Q: What is the target, and where does the binder sit?

A: It is actinorhodin polyketide synthase from actinomycetes, possibly just one domain. The site is mostly helical surface, along with a stretch near the N-terminus. All structures and effects described here come from a model: they are plausible predictions that no measurement has verified.

Q: The target sequence is: MSEQQFTRSDLTRILLEGAGAEEGVDLNGDILDADFEELGYESLALLETGGRIEREYGISLDDTALTDVHTPRQLIELVNGQLLAAA

The starting nanobody is: QVQLVESGGGLVQPGGSLRLSCAASGITLDFKAMGWYRQAPGKQRELVARSVPFVPSYYADSVKGRFTISRDNDKSTVYLQMNSLKPEDTAVYYCNIIQFDIEGSGLDQSWGQGTQVTVSS

Predicted structure:
């Protein structure tokens, strides 16, 4: 069975559909290791993004896991871990 | 860059215990899926245990209740505690880390060299 994967493009799309992008932030730039707060995404926006991911991919993202996430890379890795475990 | 070094293997009698360690360098373990695989002579490599952050650990049916995977992110180390060992557990045990391709579909796996576990009278 092919594994479904979550990519940077998926995250970028979901961020734009939900909270949008802050002025001056290029989500296609070098952002993977930048702190979400530096990119303009506060805790509430991150929880909303998590909820969108859960619905689209049919996975569970624990609130405690999301509070440990600080960067896009970490979120992408967390989501892919959940997808791997569900397969 | 990423290096995984397994240790703790050896010869043990049936019913005995061993603790395998996998020391990682060149990578942080946070949010990474990590696992133990084994390969006996003439057989395919099989997943024995896997740790995924925020998910209950996975165990193959043949080792459930006897093996426990754990990790210490501060020491960059993953462990496999093996109790009630049987001759059928004889194999080379490999640690791995799964890294997902952030830009595309696919995954990359890093493997150690393996450590031999032999369970014999």
């Amino acid at each position: 069975m092919s594994e479904q994967q979550f990519t940077r493009s998926d995250l970028t799309r979901i961020l734009l559909e939900g909270a949008g992008a802050e002025e001056g932030v290029d989500l296609n730039g070098d952002i993977l290791d930048a702190d979400f707060e530096e990119l303009g995404y506060e805790s509430l926006a991150l929880l909303e993004t998590g909820g969108r991911i859960e619905r689209e991919y049919g996975i569970s993202l624990d609130d405690t896991a999301l509070t440990d996430v600080h960067t896009p890379r970490q979120l992408i890795e967390l989501v892919n871990g959940q997808l791997l475990a569900a397969a | 860059q990423v290096q995984l070094v397994e240790s703790g293997g050896g010869l043990v009698q049936p019913g005995g215990s061993l603790r395998l360690s996998c020391a990682a360098s060149g990578i942080t373990l946070d949010f990474k899926a990590m696992g133990w695989y084994r390969q006996a002579p003439g057989k395919q490599r099989e997943l024995v245990a896997r740790s995924v952050p925020f998910v209950p650990s996975y165990y193959a049916d043949s080792v459930k209740g006897r093996f426990t995977i754990s990790r210490d992110n501060d020491k960059s180390t993953v462990y496999l505690q093996m109790n009630s060992l049987k001759p059928e557990d004889t194999a080379v045990y490999y640690c791995n880390i799964i890294q997902f391709d952030i830009e595309g579909s696919g995954l990359d796996q890093s493997w150690g060299q393996g450590t031999q576990v032999t369970v014999s009278s």

How do they meet?

A: With each chain numbered sequentially, not by an antibody scheme, the binder's CDR1 lies around target Q74 and E77, CDR2 spans target T64 to A85, and CDR3 reaches target Q5, R8 and I76.

Q: What does R50L+G104S do to the binder? R50 packs against target L84, and G104 grazes target Q5 and T7.

A: It gives a poorer predicted binder. L50 still meets L84, while S104 has no stable contact. The contacts do not show which substitution is responsible.

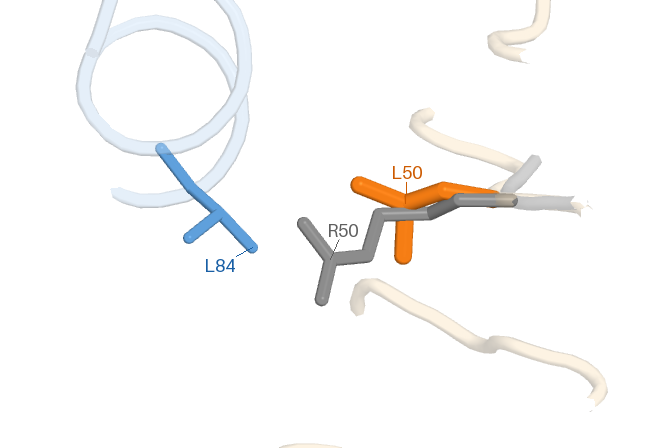
R50L beside target L84, with the old side chain gray, the new one orange and the target blue. Throughout, dashed lines are the polar contacts of just the one model drawn; a bond that most other predictions lack is treated as absent in the text.

Q: And F31N+K32R? F31 rests on target D68, V69, Q74, E77 and L78, while K32 forms a salt bridge with E77.

A: The predicted loss is large, and the model finds no reliable placement for the binder. Arginine keeps the charge, so replacing a broad ring with a small polar group is the likelier cause.

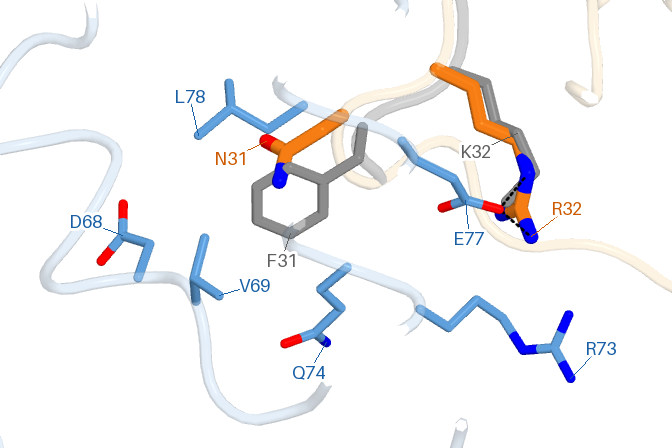
F31N+K32R with target D68, V69, Q74, E77 and L78.

Q: F54, in CDR2, covers target T64, A65, D68 and L78. What about F54L?

A: It is expected to reduce affinity. Leucine reaches only A65, suggesting that this patch needs the breadth of a ring.

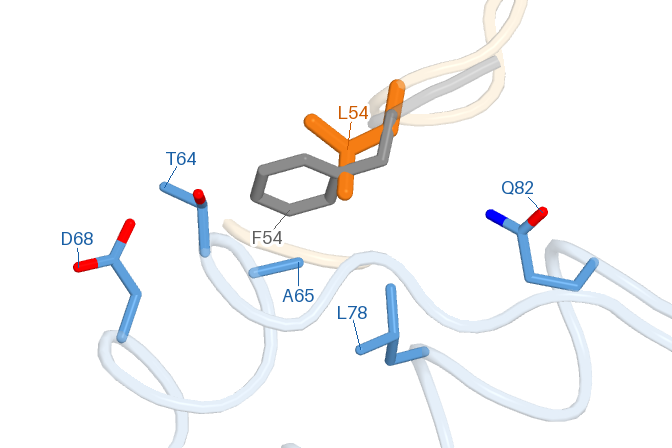
F54L with target T64, A65, D68 and L78.

Q: A33, in CDR1, just brushes target L84. How does A33P fare?

A: It brings a large predicted gain and becomes the parent sequence. Proline packs against L84, while binder F100 shifts from there to target G81. Backbone hydrogen bonds appear from binder F31 to target E77 and binder F54 to target Q82. Proline probably adds nonpolar contact and steadies the loop.

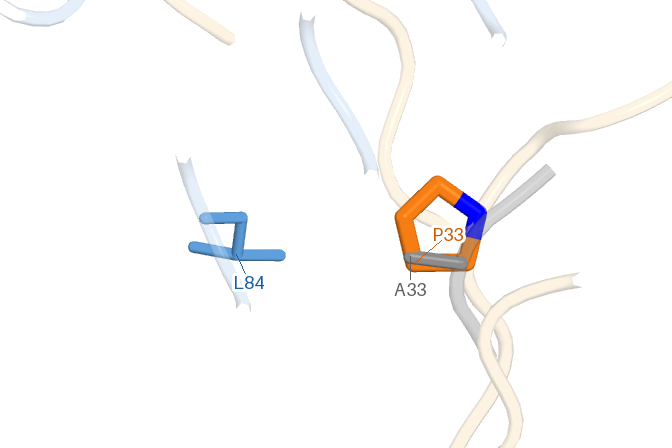
A33P beside target L84.

Q: What of F31T+G104R? F31 has its broad patch and that hydrogen bond, while G104 skims target T7.

A: The calculation strongly disfavors it. T31 hydrogen-bonds to target E77 but loses D68, V69 and L78, and R104 makes only glancing contact. The missing ring is again the likely cost.

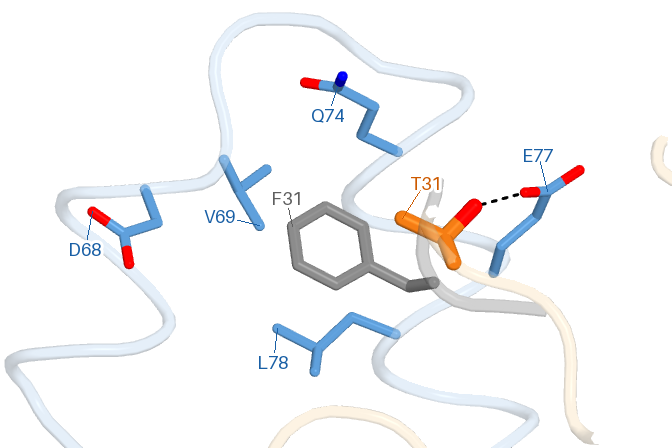
F31T with target D68, V69, Q74, E77 and L78.

Q: L29, in CDR1, lightly touches target E77. Does L29A matter?

A: Predicted binding is essentially unchanged, so the parent sequence stays. A29 has no lasting contact. Binder D30 moves away from the like-charged E77, perhaps offsetting F31's lost contact with that residue.

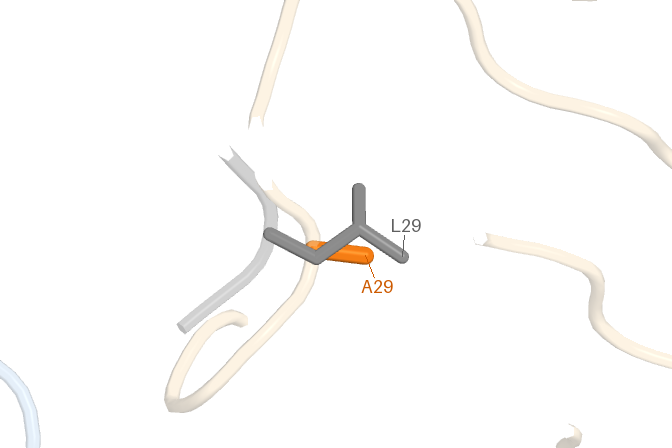
L29A, with no target residue near enough to draw.

Q: How about V55L+G106D? V55 sits on target A85, and G106 grazes target Q5.

A: This mutant is expected to be a weaker binder. D106 makes a backbone hydrogen bond to Q5, but L55 moves to target Q82, and binder F54 loses its bond there. The longer leucine may fit less well.

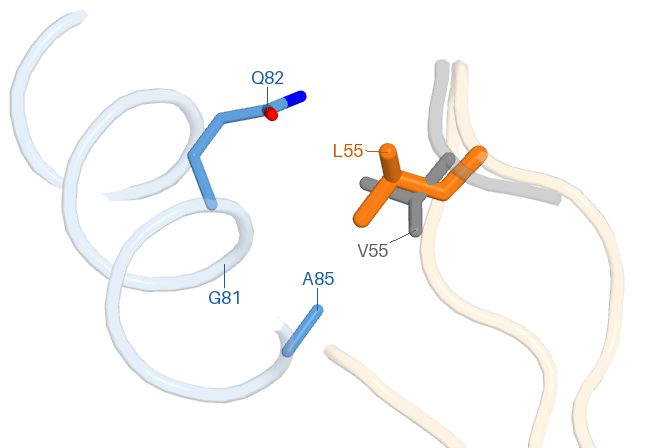
V55L with target G81, Q82 and A85.

Q: And F54Y+I102V? F54 now contacts target A65, D68 and Q82. I102 packs against target L32 and I76 and pairs backbones with target R8.

A: This is a better predicted binder and the new parent sequence. Y54 hydrogen-bonds to D68 and regains target T64 and L78, while V102 loses L32 but keeps the rest. A hydroxyl suits the nearby carboxylate, though either substitution could contribute.

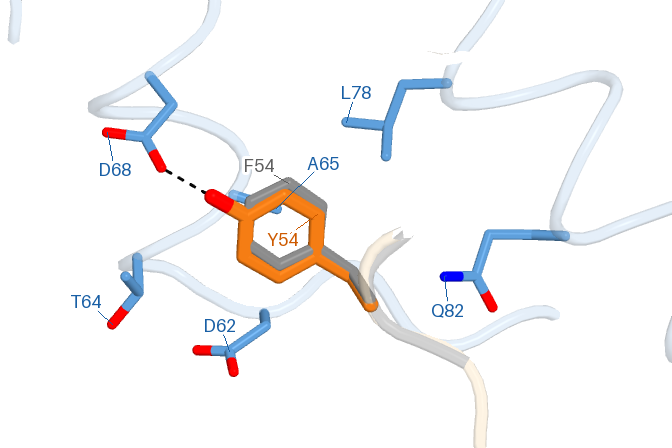
F54Y with target T64, A65, D68, L78 and Q82.

Q: What happens with F31I+L107A? F31 still spans its patch, and L107, in CDR3, brushes target E3 and Q5.

A: There is a predicted loss. I31 retains target Q74, E77 and L78 but misses D68 and V69, and A107 makes no steady contact. Hydrophobicity alone apparently cannot replace the ring.

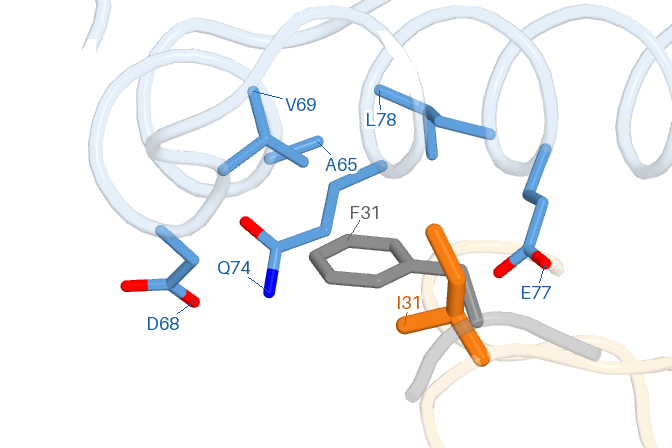
F31I with target D68, V69, Q74, E77 and L78.

Q: V52 lies against target G81, and Y54 holds the patch around target D68. What about V52T+Y54L?

A: The calculation disfavors it. T52 stays on G81, but L54 keeps only target A65 and L78, without hydrogen bonds, and binder P33 leaves target L84. This fits the earlier result for leucine at 54.

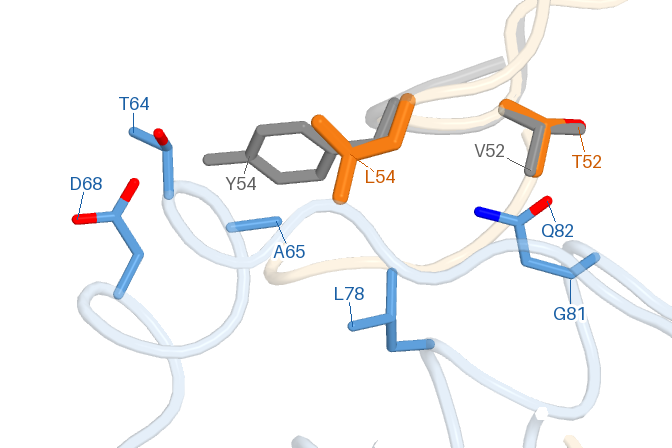
V52T+Y54L with target T64, A65, D68, L78 and G81.

Q: How does L29I+G104E+S105G+L107S fare? L29 grazes target E77, G104 target T7, and L107 target E3 and Q5. S105 has no stable contact.

A: It is expected to enhance affinity and becomes the parent sequence. E104 and G105 only skim Q5 and T7, while I29 and S107 make no lasting contact. Binder V102 picks up target L32, and binder D30 moves away from E77, though F31 loses its hydrogen bond there. The loops may settle better, but no single substitution can be credited.

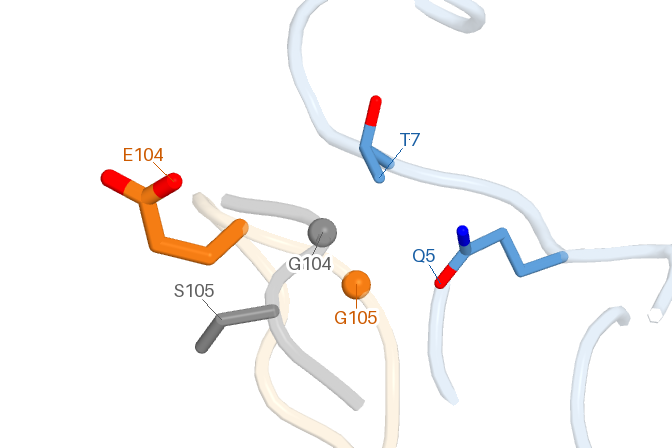
G104E and S105G beside target Q5 and T7.

Q: What about V55A, where valine rests on target A85?

A: The prediction is about level, and the parent sequence stands. A55 makes only faint contact, but binder V52 reaches A85 and the backbone of binder P53 hydrogen-bonds to target Q82, possibly compensating.

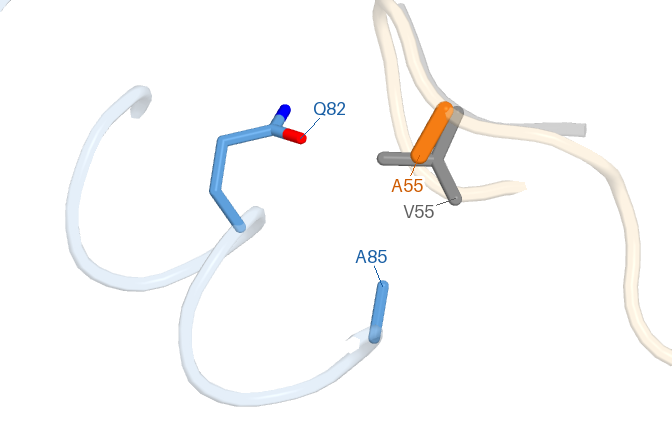
V55A with target Q82 and A85.

Q: And K32Y+G106D? K32 pairs with target E77, and G106's backbone hydrogen-bonds to target Q5.

A: It is a poorer predicted binder. Y32 packs against E77 without a salt bridge, and binder F31 loses contact there. The bond to Q5 passes to binder G105. The lost charge is a plausible cause, but G106D also appeared in an earlier disfavored mutant.

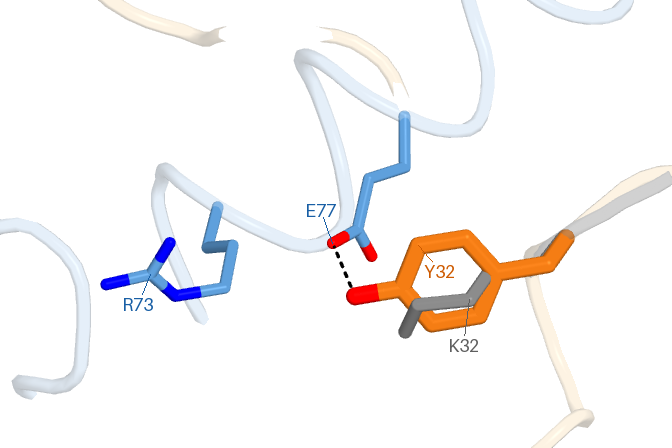
K32Y with target R73 and E77.

Q: V52 touches target G81, and Y54 hydrogen-bonds to target D68. What does V52I+Y54F do?

A: Expected affinity hardly moves, so neither substitution is kept. I52 adds target L84 and A85, while F54 gives up the hydrogen bond and target T64. The changes may cancel, or the hydroxyl may matter little.

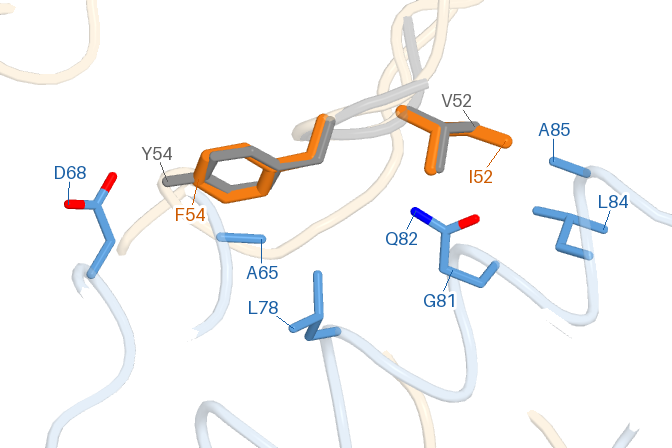
V52I+Y54F with target D68, L78, G81, L84 and A85.

Q: What of Y54L+F100L? Y54 covers its patch, and F100 lies on target N80 and G81.

A: It is expected to be a much weaker binder. L54 keeps only target A65 and L78, and L100 only N80. The loss exceeds that of the other mutants with leucine at 54, hinting that the ring at 100 matters too.

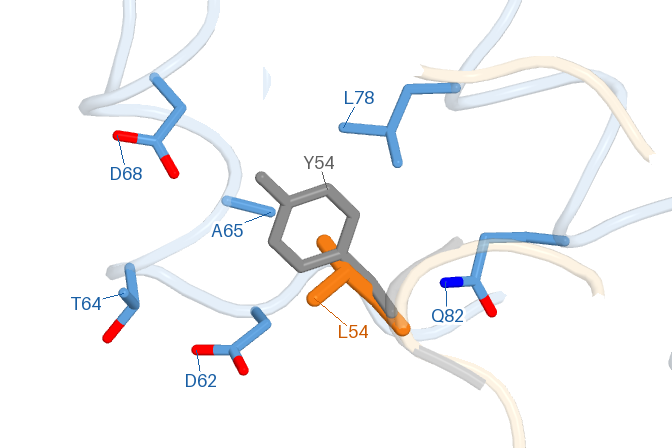
Y54L with target T64, A65, D68 and L78.

Q: D101, in CDR3, has no steady contact with the target. What about D101N?

A: The calculation shows no real preference, and D101 stays. Asparagine also makes no steady contact, so this charge seems unimportant.

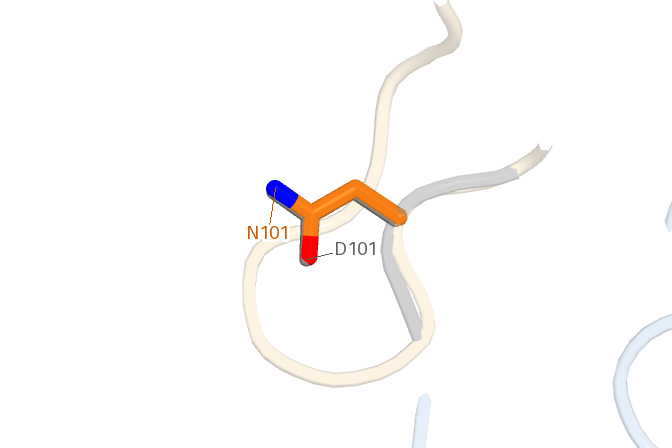
D101N, with no target residue within drawing range.

Q: And P33I+E103R? P33 packs against target L84, and E103 forms a salt bridge with target R8.

A: It is expected to reduce affinity. I33 still meets L84, but R103 merely grazes target T7. A positive charge near R8, the loss of proline's rigidity, or both could explain it.

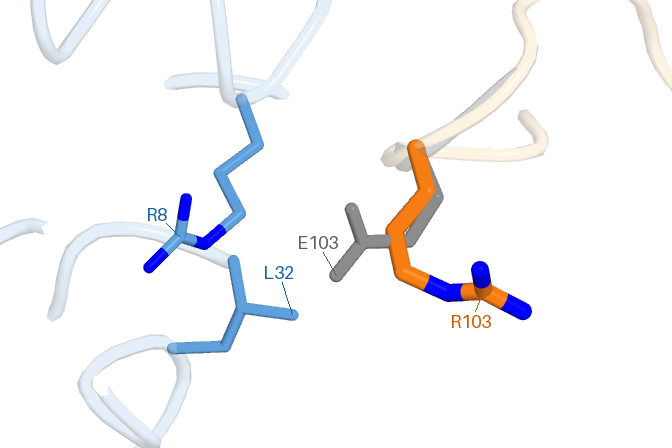
E103R with target R8 and L32.

Q: What about E103D, which shortens the side chain paired with target R8?

A: Predicted binding stays about the same, and E103 remains. D103 only brushes target T7 and R8, so the salt bridge itself appears dispensable.

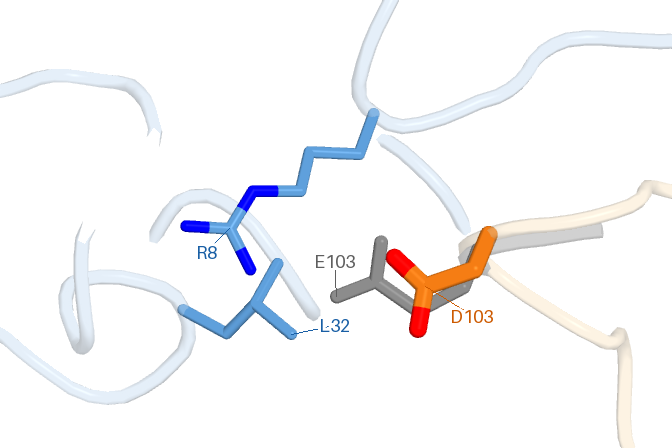
E103D with target R8 and L32.

Q: Which design is best overall?

A: The one carrying L29I+A33P+F54Y+I102V+G104E+S105G+L107S. It is a far better predicted binder than the start, with a confidently modelled interface.

Its sequence is: QVQLVESGGGLVQPGGSLRLSCAASGITIDFKPMGWYRQAPGKQRELVARSVPYVPSYYADSVKGRFTISRDNDKSTVYLQMNSLKPEDTAVYYCNIIQFDVEEGGSDQSWGQGTQVTVSS

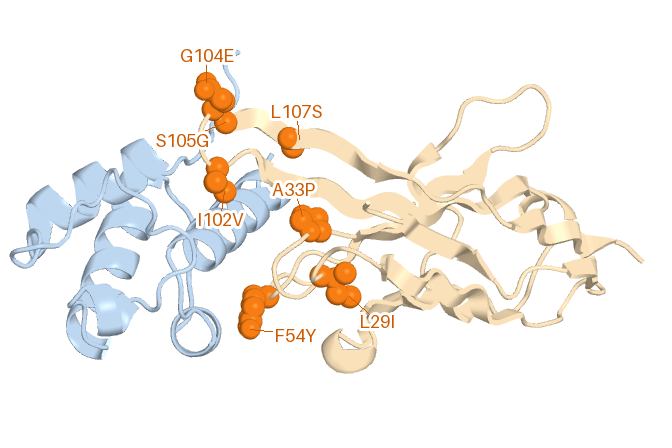
The final complex, with the target pale blue, the binder pale orange and side chains that differ from the start as orange spheres.

Q: What does this target want from a binder?

A: The predictions favor aromatic rings on its helical surface: F31 over target D68, V69, Q74 and E77, tyrosine or phenylalanine at 54 over target A65, D68 and L78, and probably F100 on target N80 and G81. Proline at 33, against target L84, gives the clearest single predicted gain.

Around these, the favored design keeps K32 opposite target E77, R50 on target L84, and small nonpolar side chains at 52 and 55. Binder V102 pairs backbones with target R8, and either acid serves at 103. Positions 29 and 101 appear tolerant.

The calculations argue most against trading the rings for smaller side chains, even hydrophobic ones. Removing the charge at 32, reversing it at 103, or placing leucine at 50 or 55 or aspartate at 106 also looks unfavorable, though each is seen only alongside another substitution.